# Mutating a nanobody against a Bacillus phage ABA sandwich domain protein

The target, a phage ABA sandwich domain-containing protein from Bacillus (possibly just one domain of it): MKSSEVNKLIASTVLGYEVTEHFIVREGRRSGIPTYNNNLAHAWKVVEKMKDDYGFNFELSADSDHYLGYRCRFQLNEVNFSTTDEDPASAICIAALQAIKELRK

The starting nanobody: EVQLQESGGGLVQAGGSLRLSCAASGRTRGIYAMGWFRQAPGKEREFVAEIKLARGRTYYADSVKGRFTISRDNAKNTVYLQMNSLKPEDTAVYYCAAKSIGNVGYRYWGQGTQVTVSS

Predicted complex (target, then binder):
Amino acid sequence: MKSSEVNKLIASTVLGYEVTEHFIVREGRRSGIPTYNNNLAHAWKVVEKMKDDYGFNFELSADSDHYLGYRCRFQLNEVNFSTTDEDPASAICIAALQAIKELRK
Amino acid sequence: EVQLQESGGGLVQAGGSLRLSCAASGRTRGIYAMGWFRQAPGKEREFVAEIKLARGRTYYADSVKGRFTISRDNAKNTVYLQMNSLKPEDTAVYYCAAKSIGNVGYRYWGQGTQVTVSS
């Protein structure tokens, strides 16, 4: 999945914004879609939404031996998804999308 | 798939109080926020209050702060709007609305309940 598609899905399905091809639309105003999956400050908004609004438990960890990256886990009831990525922002975004997809089933 | 049912509207004198209820039923998995909107005749629908269900955080329109209180009972899938110090300007149809994870904005809406505040 392309990085730009991940960021649009994060904005719409996780953060709940109205999203066009290139913009978030809020109160009739347009803004660019943040690069959630490669900027940790932007990805932290995903963490906050998952934890504070949706009620997920959140873990982010690193394992220096087998995985030269970060592992992100979101858990709520029977939904429990984790993803590993060298970029912690990417790990957060992908785990969030998988958790949301499962919860919506 | 999700139904919202308001109750508790009616006629009340200025300065009085009413408590609105909104019960959610159906496929309520994934509902994470519920709120109230109102629409007076000839006016656009306006935000009144919202509560996030997981942690109970609340948000209010400036026009109702200090007079209205939103609360929840998660066991009953119900939210309440306690309206105190009512003014004629609060007269409107009040709608319950809900946000669902994975969707944009308020996806589900109730049919509305009339609140009329007489002077």
């Amino acid at each position: 999945m392309k990085s730009s598609e991940v960021n649009k899905l994060i904005a719409s399905t996780v953060l709940g914004y109205e999203v066009t091809e290139h913009f978030i639309v809020r109160e009739g105003r347009r803004s660019g879609i943040p690069t959630y999956n490669n900027n940790l400050a932007h990805a932290w908004k995903v963490v906050e939404k998952m934890k504070d609004d949706y009620g997920f438990n959140f873990e982010l960890s690193a394992d220096s031996d087998h995985y030269l990256g970060y592992r992100c886990r979101f858990q709520l009831n029977e939904v429990n998804f984790s993803t590993t990525d060298e970029d912690p922002a990417s790990a957060i975004c992908i785990a969030a999308l998988q958790a949301i997809k499962e919860l919506r089933k | 798939e999700v139904q919202l049912q308001e109750s508790g509207g009616g006629l009340v004198q200025a300065g009085g109080s009413l408590r609105l209820s909104c019960a959610a039923s159906g496929r309520t998995r994934g509902i994470y926020a519920m709120g109230w909107f109102r629409q007076a005749p000839g006016k656009e629908r306006e935000f009144v209050a919202e509560i996030k269900l997981a942690r109970g955080r609340t948000y209010y329109a400036d026009s109702v702060k200090g007079r209205f209180t939103i609360s929840r009972d998660n066991a009953k899938n119900t939210v309440y709007l306690q309206m105190n110090s009512l003014k004629p300007e609060d007269t409107a149809v009040y709608y319950c609305a809900a946000k669902s994870i994975g969707n944009v904005g308020y996806r589900y809406w109730g049919q509305g309940t009339q609140v009329t505040v007489s002077s």

Residues are numbered sequentially along each chain, without an antibody numbering scheme. All structures and binding effects here were computed, not measured in experiments.

The site was mostly helical. In the starting model, the binder's CDR3 set Ile101 against target Tyr54, Ile100 and Leu103, and Val104 against the target loop from Gly16 to Glu18. CDR2 paired Lys52 and Arg55 with target Asp53 and Asp52, respectively. In CDR1, Tyr32 lay on target Asp53 and Tyr54, while Arg29 reached target Glu78 and Leu103.

Each mutant was made from and compared with the reference, the best design up to that point. Mutations always refer to the binder.

## Lys52Tyr/Ala54Arg

Binder Lys52 formed a salt bridge with target Asp53 but sat near the like-charged Lys49. Binder Ala54 only grazed target residues 52 to 55. Predicted affinity decreased sharply, and the starting design remained the reference.

Tyr52 rested on target Asp53, whose salt bridge passed to binder Arg57, and Arg54 lay against target Gly55 and Leu76. These contacts do not explain so large a loss.

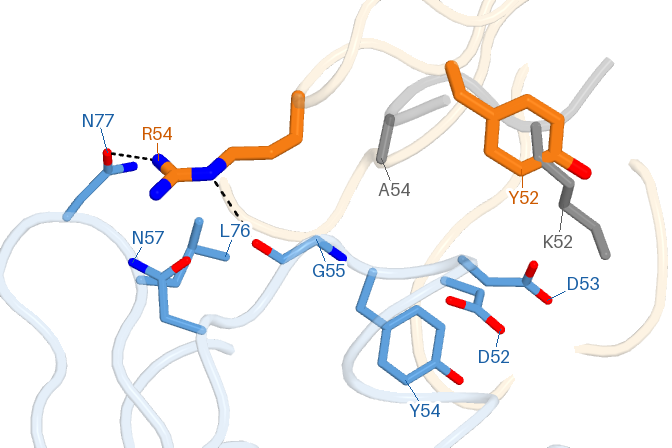
Lys52Tyr/Ala54Arg near target Asp53, Gly55 and Leu76, with old side chains in gray, new ones in orange and target residues in blue. In every panel, a dashed line is a polar contact in that particular model; the text counts only contacts that most of the models share.

## Lys52Met/Gly102Gln

This mutant replaced the lysine paired with target Asp53 and a glycine whose backbone hydrogen-bonded to that of target Thr13. Predicted binding was much weaker, and both mutations were dropped.

The nanobody could not be placed reliably. Glutamine may crowd a close backbone approach, though its effect was not separated from the methionine's.

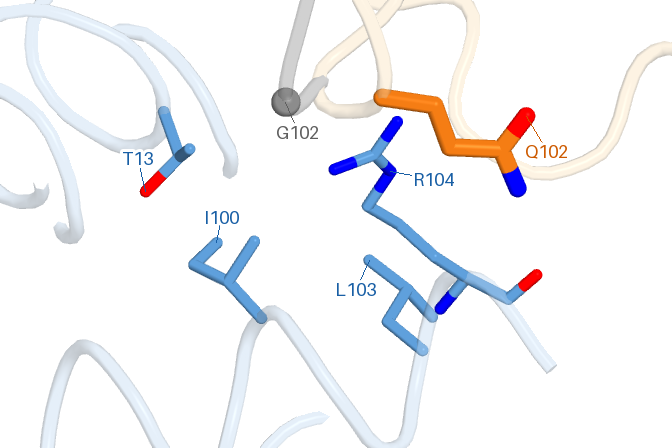
Gly102Gln, laid onto the reference pose, near target Thr13, Ile100, Leu103 and Arg104.

## Ile31Val/Asn103Leu

Binder Ile31 had no lasting contact, and Asn103 just brushed target Gly16 and Arg104. The pair was predicted to boost binding and became the reference.

Val31 stayed uninvolved, while the new leucine settled against target Arg104 and binder Val104 added target Ser12. Leucine plausibly suits the nonpolar stem of an arginine, although the two mutations were only tested together.

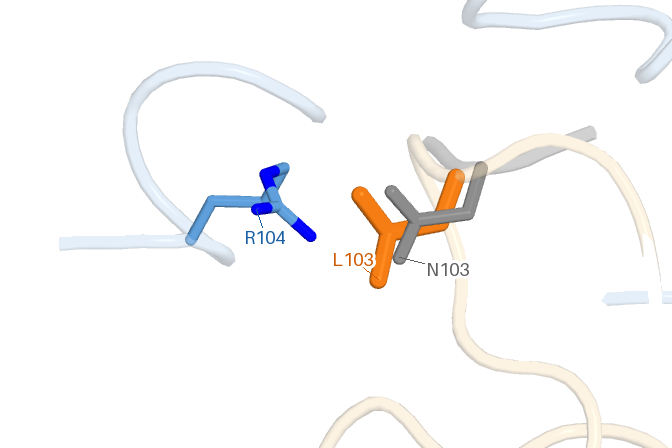
Asn103Leu beside target Arg104.

## Arg29Glu/Leu103Phe

Binder Arg29 made a salt bridge with target Glu78 and touched target Leu103, while the binder's own Leu103 leaned on target Arg104. Predicted affinity was lower, so the reference stood.

Glu29 found no steady partner, Phe103 only skimmed target Gly16 and Arg104, and binder Val104 lost target Ser12. An acid may be unwelcome near Glu78, and the rigid ring may fit less well than leucine.

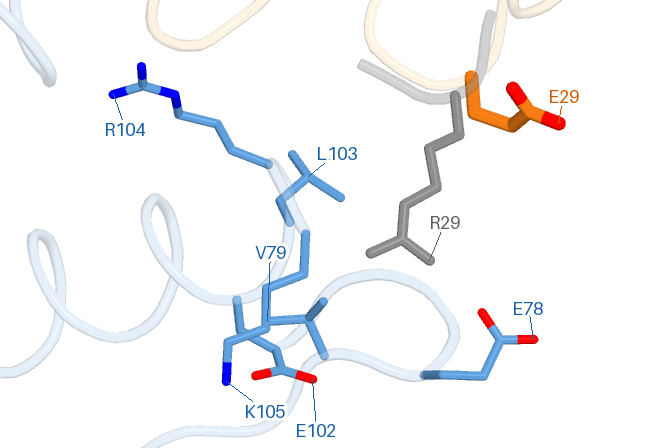
Arg29Glu near target Glu78, Leu103 and Lys105.

## Tyr32Asp/Val104Leu

Binder Tyr32 covered target Asp53 and Tyr54, and Val104 touched target Ser12 and Gly16 through Glu18. Changing both was predicted to diminish binding greatly, and neither change was kept.

No dependable pose emerged. Swapping a ring for a negative charge beside target Asp53 is a plausible cause, but the leucine could share responsibility.

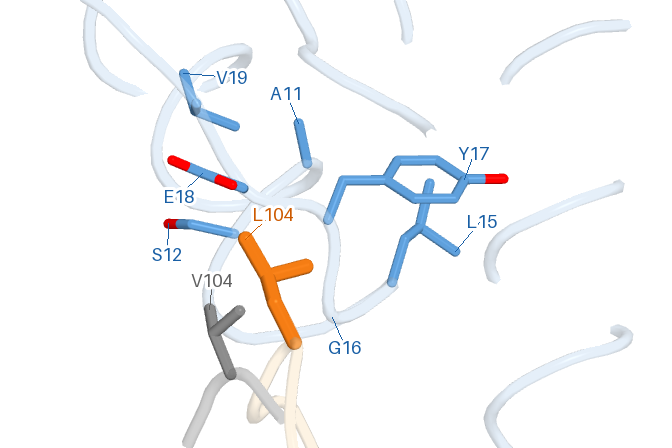
Val104Leu, overlaid on the reference pose, near target Ser12, Gly16, Tyr17 and Glu18.

## Lys52Gly/Ile101Met

Binder Lys52 still paired with target Asp53. Ile101 nestled among target Tyr54, Ile100 and Leu103, its backbone hydrogen-bonded to target Arg104. Predicted affinity was essentially unchanged, leaving the reference in place.

Gly52 made no stable contact. Met101 kept the hydrophobic partners and added target Phe56, though the hydrogen bond went, as did binder Val104's contact with target Ser12. Either the salt bridge was worth little so near target Lys49, or methionine compensated.

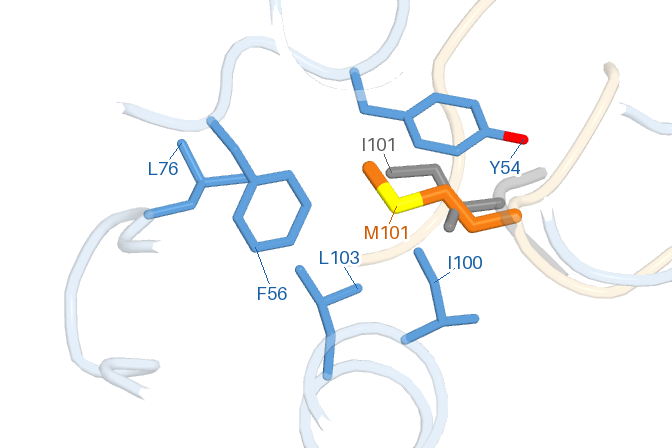
Ile101Met among target Tyr54, Phe56, Ile100 and Leu103.

## Tyr32Met/Arg55His

Here the ring over target Asp53 and Tyr54 was replaced, along with the arginine that bridged to target Asp52 near Lys51. Predicted binding was far weaker, and the mutant was set aside.

Its position on the target was uncertain. Shorter, mostly neutral histidine would struggle to keep the salt bridge, and methionine lacks tyrosine's flat face, so either could have mattered.

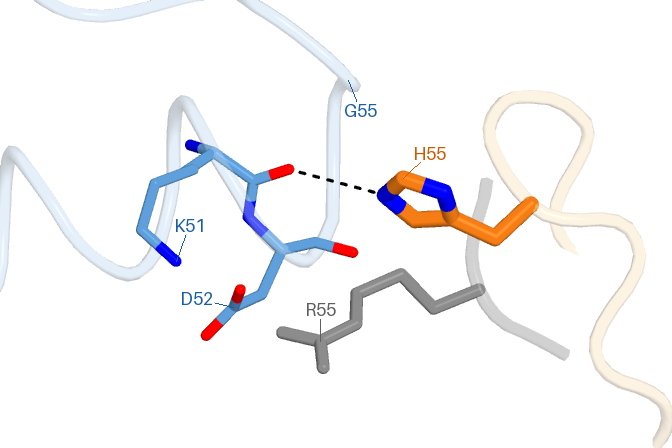
Arg55His near target Lys51, Asp52 and Gly55.

## Arg29Lys/Ala54Val/Leu103Phe/Gly105Asn

Binder Arg29 engaged target Glu78 and Leu103, Ala54 grazed target residues 52 to 55, Leu103 rested on target Arg104, and Gly105 had no regular partner. Predicted affinity decreased, and the reference was retained.

Val54 met target Asp53, Tyr54 and Gly55, and binder Tyr32 gained target Lys49. However, Lys29, Phe103 and Asn105 made only glancing contacts, and binder Arg27 lost a hydrogen bond to the backbone of target Lys105. Those losses apparently outweighed the gains.

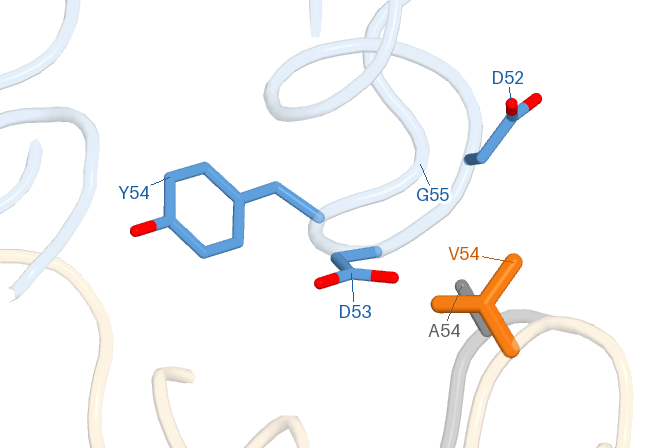
Ala54Val beside target Asp52, Asp53, Tyr54 and Gly55.

## Gly30Leu

Binder Gly30, in CDR1, scarcely reached target Leu103. With leucine there, predicted binding was stronger, and this mutant became the reference.

Leu30 packed against target Leu103 and Arg104. Binder Tyr32 gained target Lys49, while Gly102 lost its hydrogen bond to target Thr13. This lone mutation probably helped by covering nonpolar surface that glycine had left bare.

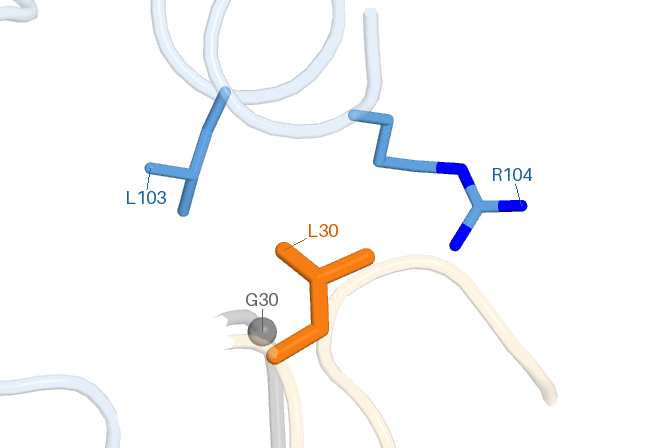
Gly30Leu against target Leu103 and Arg104.

## Arg29Lys/Lys52Tyr

Binder Arg29 bridged to target Glu78 and hydrogen-bonded to the backbone of target Leu103, while Lys52 bridged to target Asp53. Predicted affinity stayed about level, so the reference did too.

Lys29 hardly touched target Leu103, Tyr52 lay on target Asp53, and binder Tyr32 left target Lys49. Binder Arg57 took over the Asp53 salt bridge and Arg27 leaned on target Arg104, which may have offset the losses.

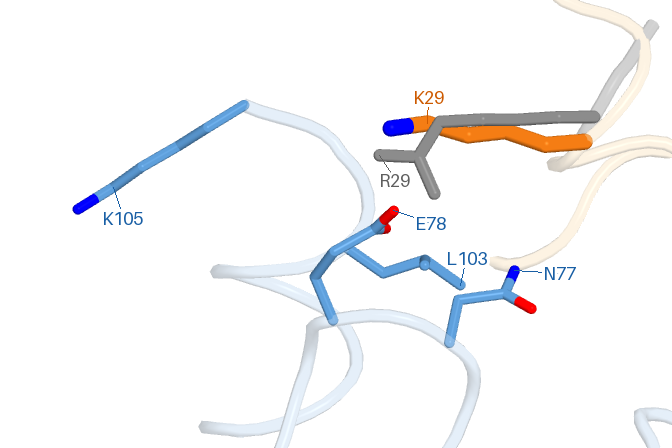
Arg29Lys near target Asn77, Glu78, Leu103 and Lys105.

## Lys52Tyr/Ala54Arg/Val104Pro/Arg107Ala

Binder Lys52 paired with target Asp53, and Ala54 brushed target residues 52 to 55. Val104 spanned target Ser12 and Gly16 through Glu18, while Arg107 had no steady contact. Predicted affinity increased, and all four mutations entered the reference.

Tyr52 rested on target Asp53, which binder Tyr32 released. Arg54 touched target Gly55, Pro104 met target Ser12 and Glu18, and Ala107 remained free. Binder Gly102 and Gly105 formed backbone hydrogen bonds with target Thr13 and Gly16, respectively, and Ser100 hydrogen-bonded to target Arg104.

Proline may have held CDR3 in a shape suited to these bonds, though no mutant isolated it. Lys52Tyr/Ala54Arg had fared badly in the starting design, so its effect seems to depend on the surrounding sequence.

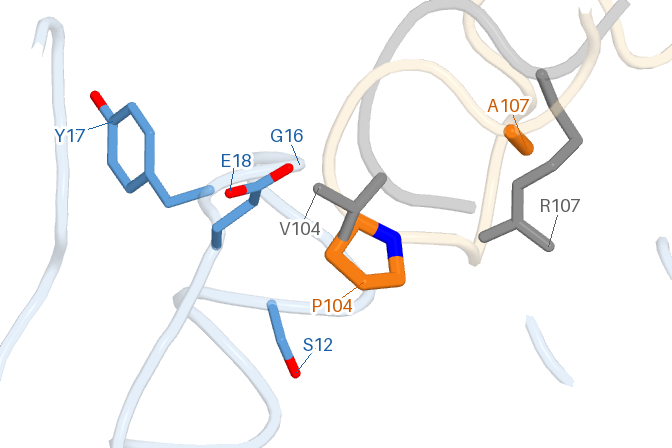
Val104Pro and Arg107Ala, with target Ser12, Gly16, Tyr17 and Glu18.

## Tyr32Ser/Leu103Phe

Binder Tyr32 now lay against target Lys49 and Tyr54, and binder Leu103 against target Arg104. Predicted affinity was much lower, and the pair was discarded.

Ser32 kept only target Tyr54, while Phe103 skimmed target Ser12, Thr13, Gly16 and Arg104. Serine was probably too short to stand in for tyrosine, and phenylalanine again failed to reproduce leucine's packing.

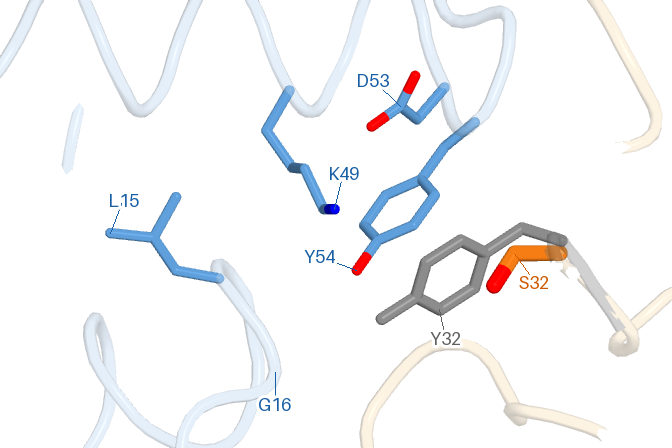
Tyr32Ser near target Lys49, Asp53 and Tyr54.

## Arg54Pro/Pro104Gly

Binder Arg54 touched target Gly55, and Pro104 sat on target Ser12 and Glu18. These mutations were predicted to diminish binding substantially and were not carried forward.

Pro54 contacted target Tyr54 and Gly55, but Gly104 merely grazed target Gly16. Binder Ser100 lost its bond to target Arg104, and Tyr32 shifted from target Lys49 to Asp53. Glycine may have cost CDR3 both packing and rigidity, while proline may have strained CDR2.

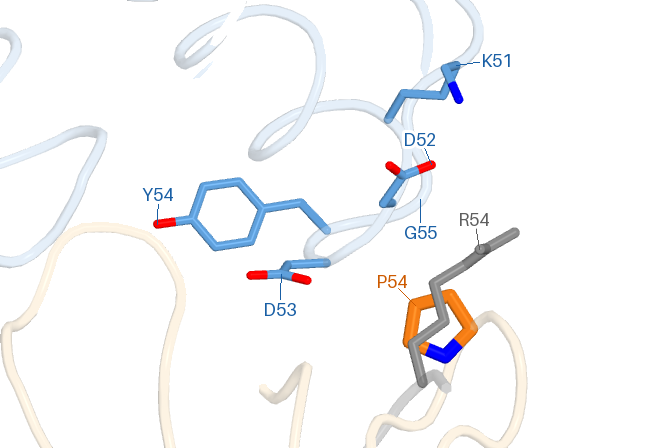
Arg54Pro beside target Asp53, Tyr54 and Gly55.

## Arg29Tyr/Tyr52Asp/Leu103Trp/Pro104Tyr

Binder Arg29 hydrogen-bonded to the backbone of target Leu103, and Tyr52 covered target Asp53. Binder Leu103 touched target Arg104, and Pro104 touched target Ser12 and Glu18. Predicted binding was weaker, so the reference held.

Tyr29 packed against target Leu103 and Tyr104 against target Tyr17 and Glu18, but Asp52 lost contact and Trp103 made only faint ones. Binder Gly105's bond to target Gly16 also disappeared. Bulky rings may have displaced CDR3, and target Asp53 may have repelled the new acid.

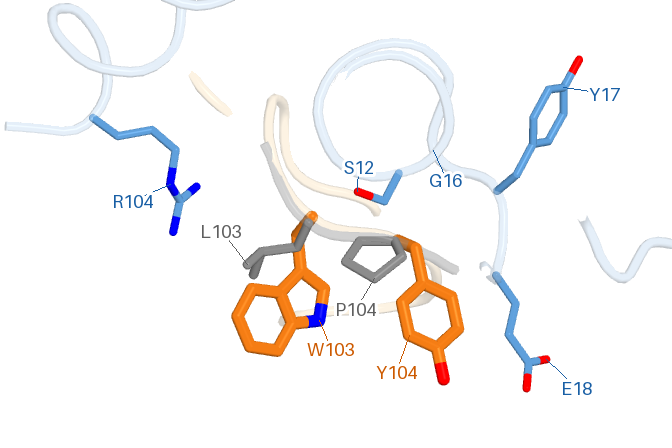
Leu103Trp and Pro104Tyr near target Ser12, Gly16, Tyr17, Glu18 and Arg104.

## Arg29Lys/Ile101Leu/Leu103Phe/Pro104Val

Binder Arg29 bonded to target Leu103's backbone, and Ile101 sat among target Tyr54, Ile100 and Leu103. Binder Leu103 and Pro104 held target Arg104 and the Ser12/Glu18 pair, respectively. Predicted affinity decreased steeply, and the mutant was abandoned.

Leu101 kept isoleucine's contacts, and Lys29 bonded to the backbone of target Leu103 and Lys105. Phe103 only brushed target Gly16, however, and Val104 lay on target Gly16 and Tyr17. Binder Arg27, Ser100 and Gly102 lost hydrogen bonds, suggesting that modest substitutions together unsettled the loops.

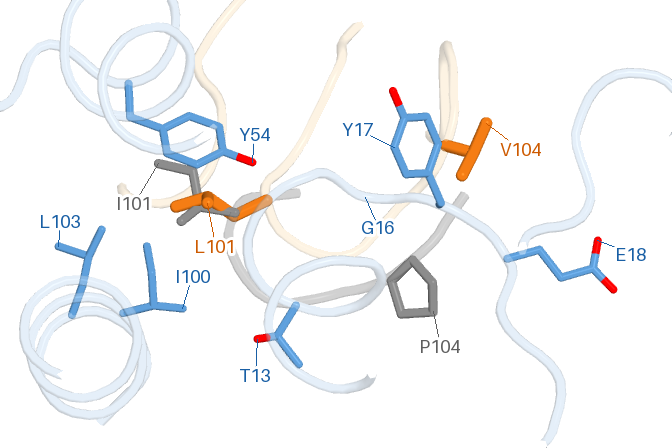
Ile101Leu and Pro104Val near target Gly16, Tyr17, Tyr54, Ile100 and Leu103.

## Leu30Arg/Tyr52Glu

Binder Leu30 covered target Leu103 and Arg104, and Tyr52 rested on target Asp53. With both replaced, predicted affinity was far lower, and the reference stayed.

The model gave no trustworthy placement. Each mutation would put a charge beside a like one, Arg30 by target Arg104 and Glu52 by target Asp53, so repulsion is a reasonable guess.

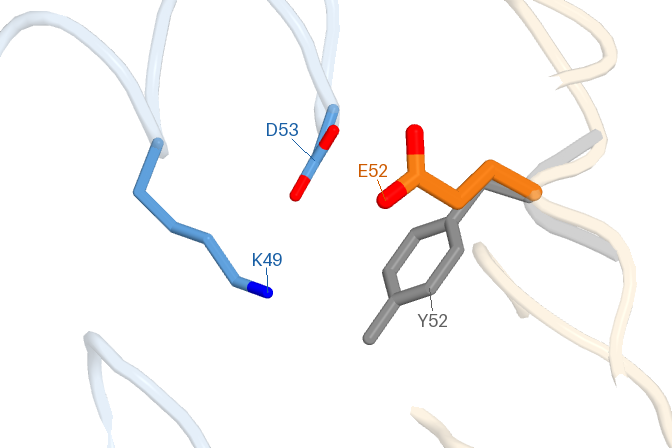
Tyr52Glu, superimposed on the reference pose, near target Lys49 and Asp53.

## Arg29Tyr/Ser100Ala

Binder Arg29 hydrogen-bonded to the backbone of target Leu103, and Ser100 to target Arg104. Predicted binding was about the same, and the mutations were not adopted.

Tyr29 packed against target Leu103, while Ala100 had no lasting contact. Both hydrogen bonds may be dispensable, or the ring's packing may have made up for them.

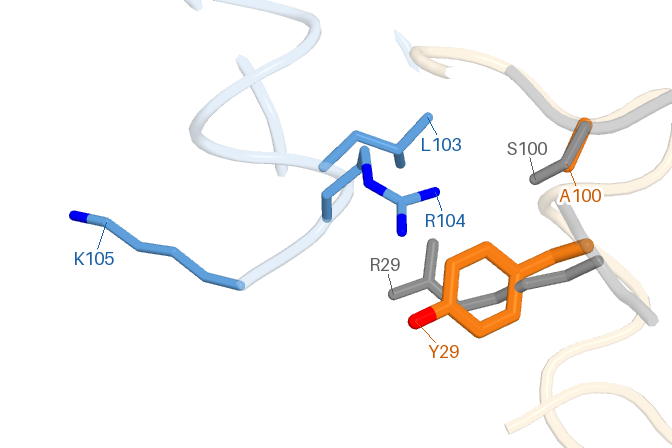
Arg29Tyr/Ser100Ala near target Leu103, Arg104 and Lys105.

## The final design

The best design carried Gly30Leu/Ile31Val/Lys52Tyr/Ala54Arg/Asn103Leu/Val104Pro/Arg107Ala. Its interface was modelled with confidence, and its predicted affinity was much higher than that of the starting nanobody.

Final sequence: EVQLQESGGGLVQAGGSLRLSCAASGRTRLVYAMGWFRQAPGKEREFVAEIYLRRGRTYYADSVKGRFTISRDNAKNTVYLQMNSLKPEDTAVYYCAAKSIGLPGYAYWGQGTQVTVSS

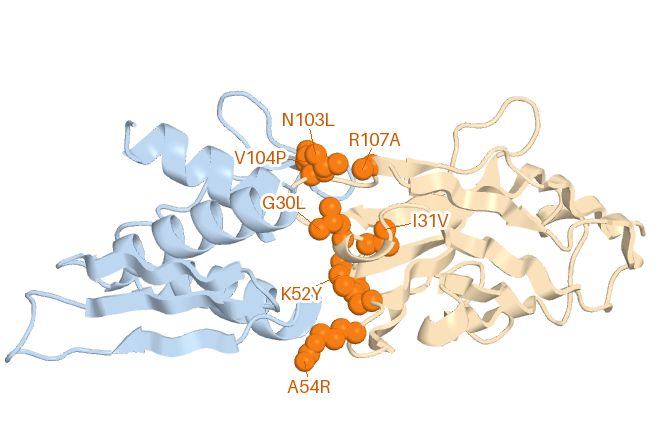
The final complex, with the target in pale blue, the binder in pale orange and side chains that differ from the start as orange spheres.

## What this target wants from a binder

The predictions favor nonpolar cover for target Tyr54, Ile100, Leu103 and the stem of Arg104. Binder Ile101 supplied the center, with methionine apparently tolerated, and leucines at binder positions 30 and 103 flanked it. Only Gly30Leu was shown to help on its own.

They also favor a compact CDR3, with Pro104 against target Ser12 and Glu18, and Gly102 and Gly105 bonding to the target backbone. Binder Tyr32 on target Tyr54 and Arg55 opposite target Asp52 look worth keeping. Binder positions 29 and 100 seemed more forgiving, and position 52 did not need a positive charge.

The changes to avoid are aromatic rings at binder position 103, loss of Tyr32 or Pro104, acids at positions 29, 32 or 52, and arginine at position 30. Each appeared only in mutants with weaker predicted binding, but always alongside other mutations, so these are patterns in the predictions rather than isolated effects.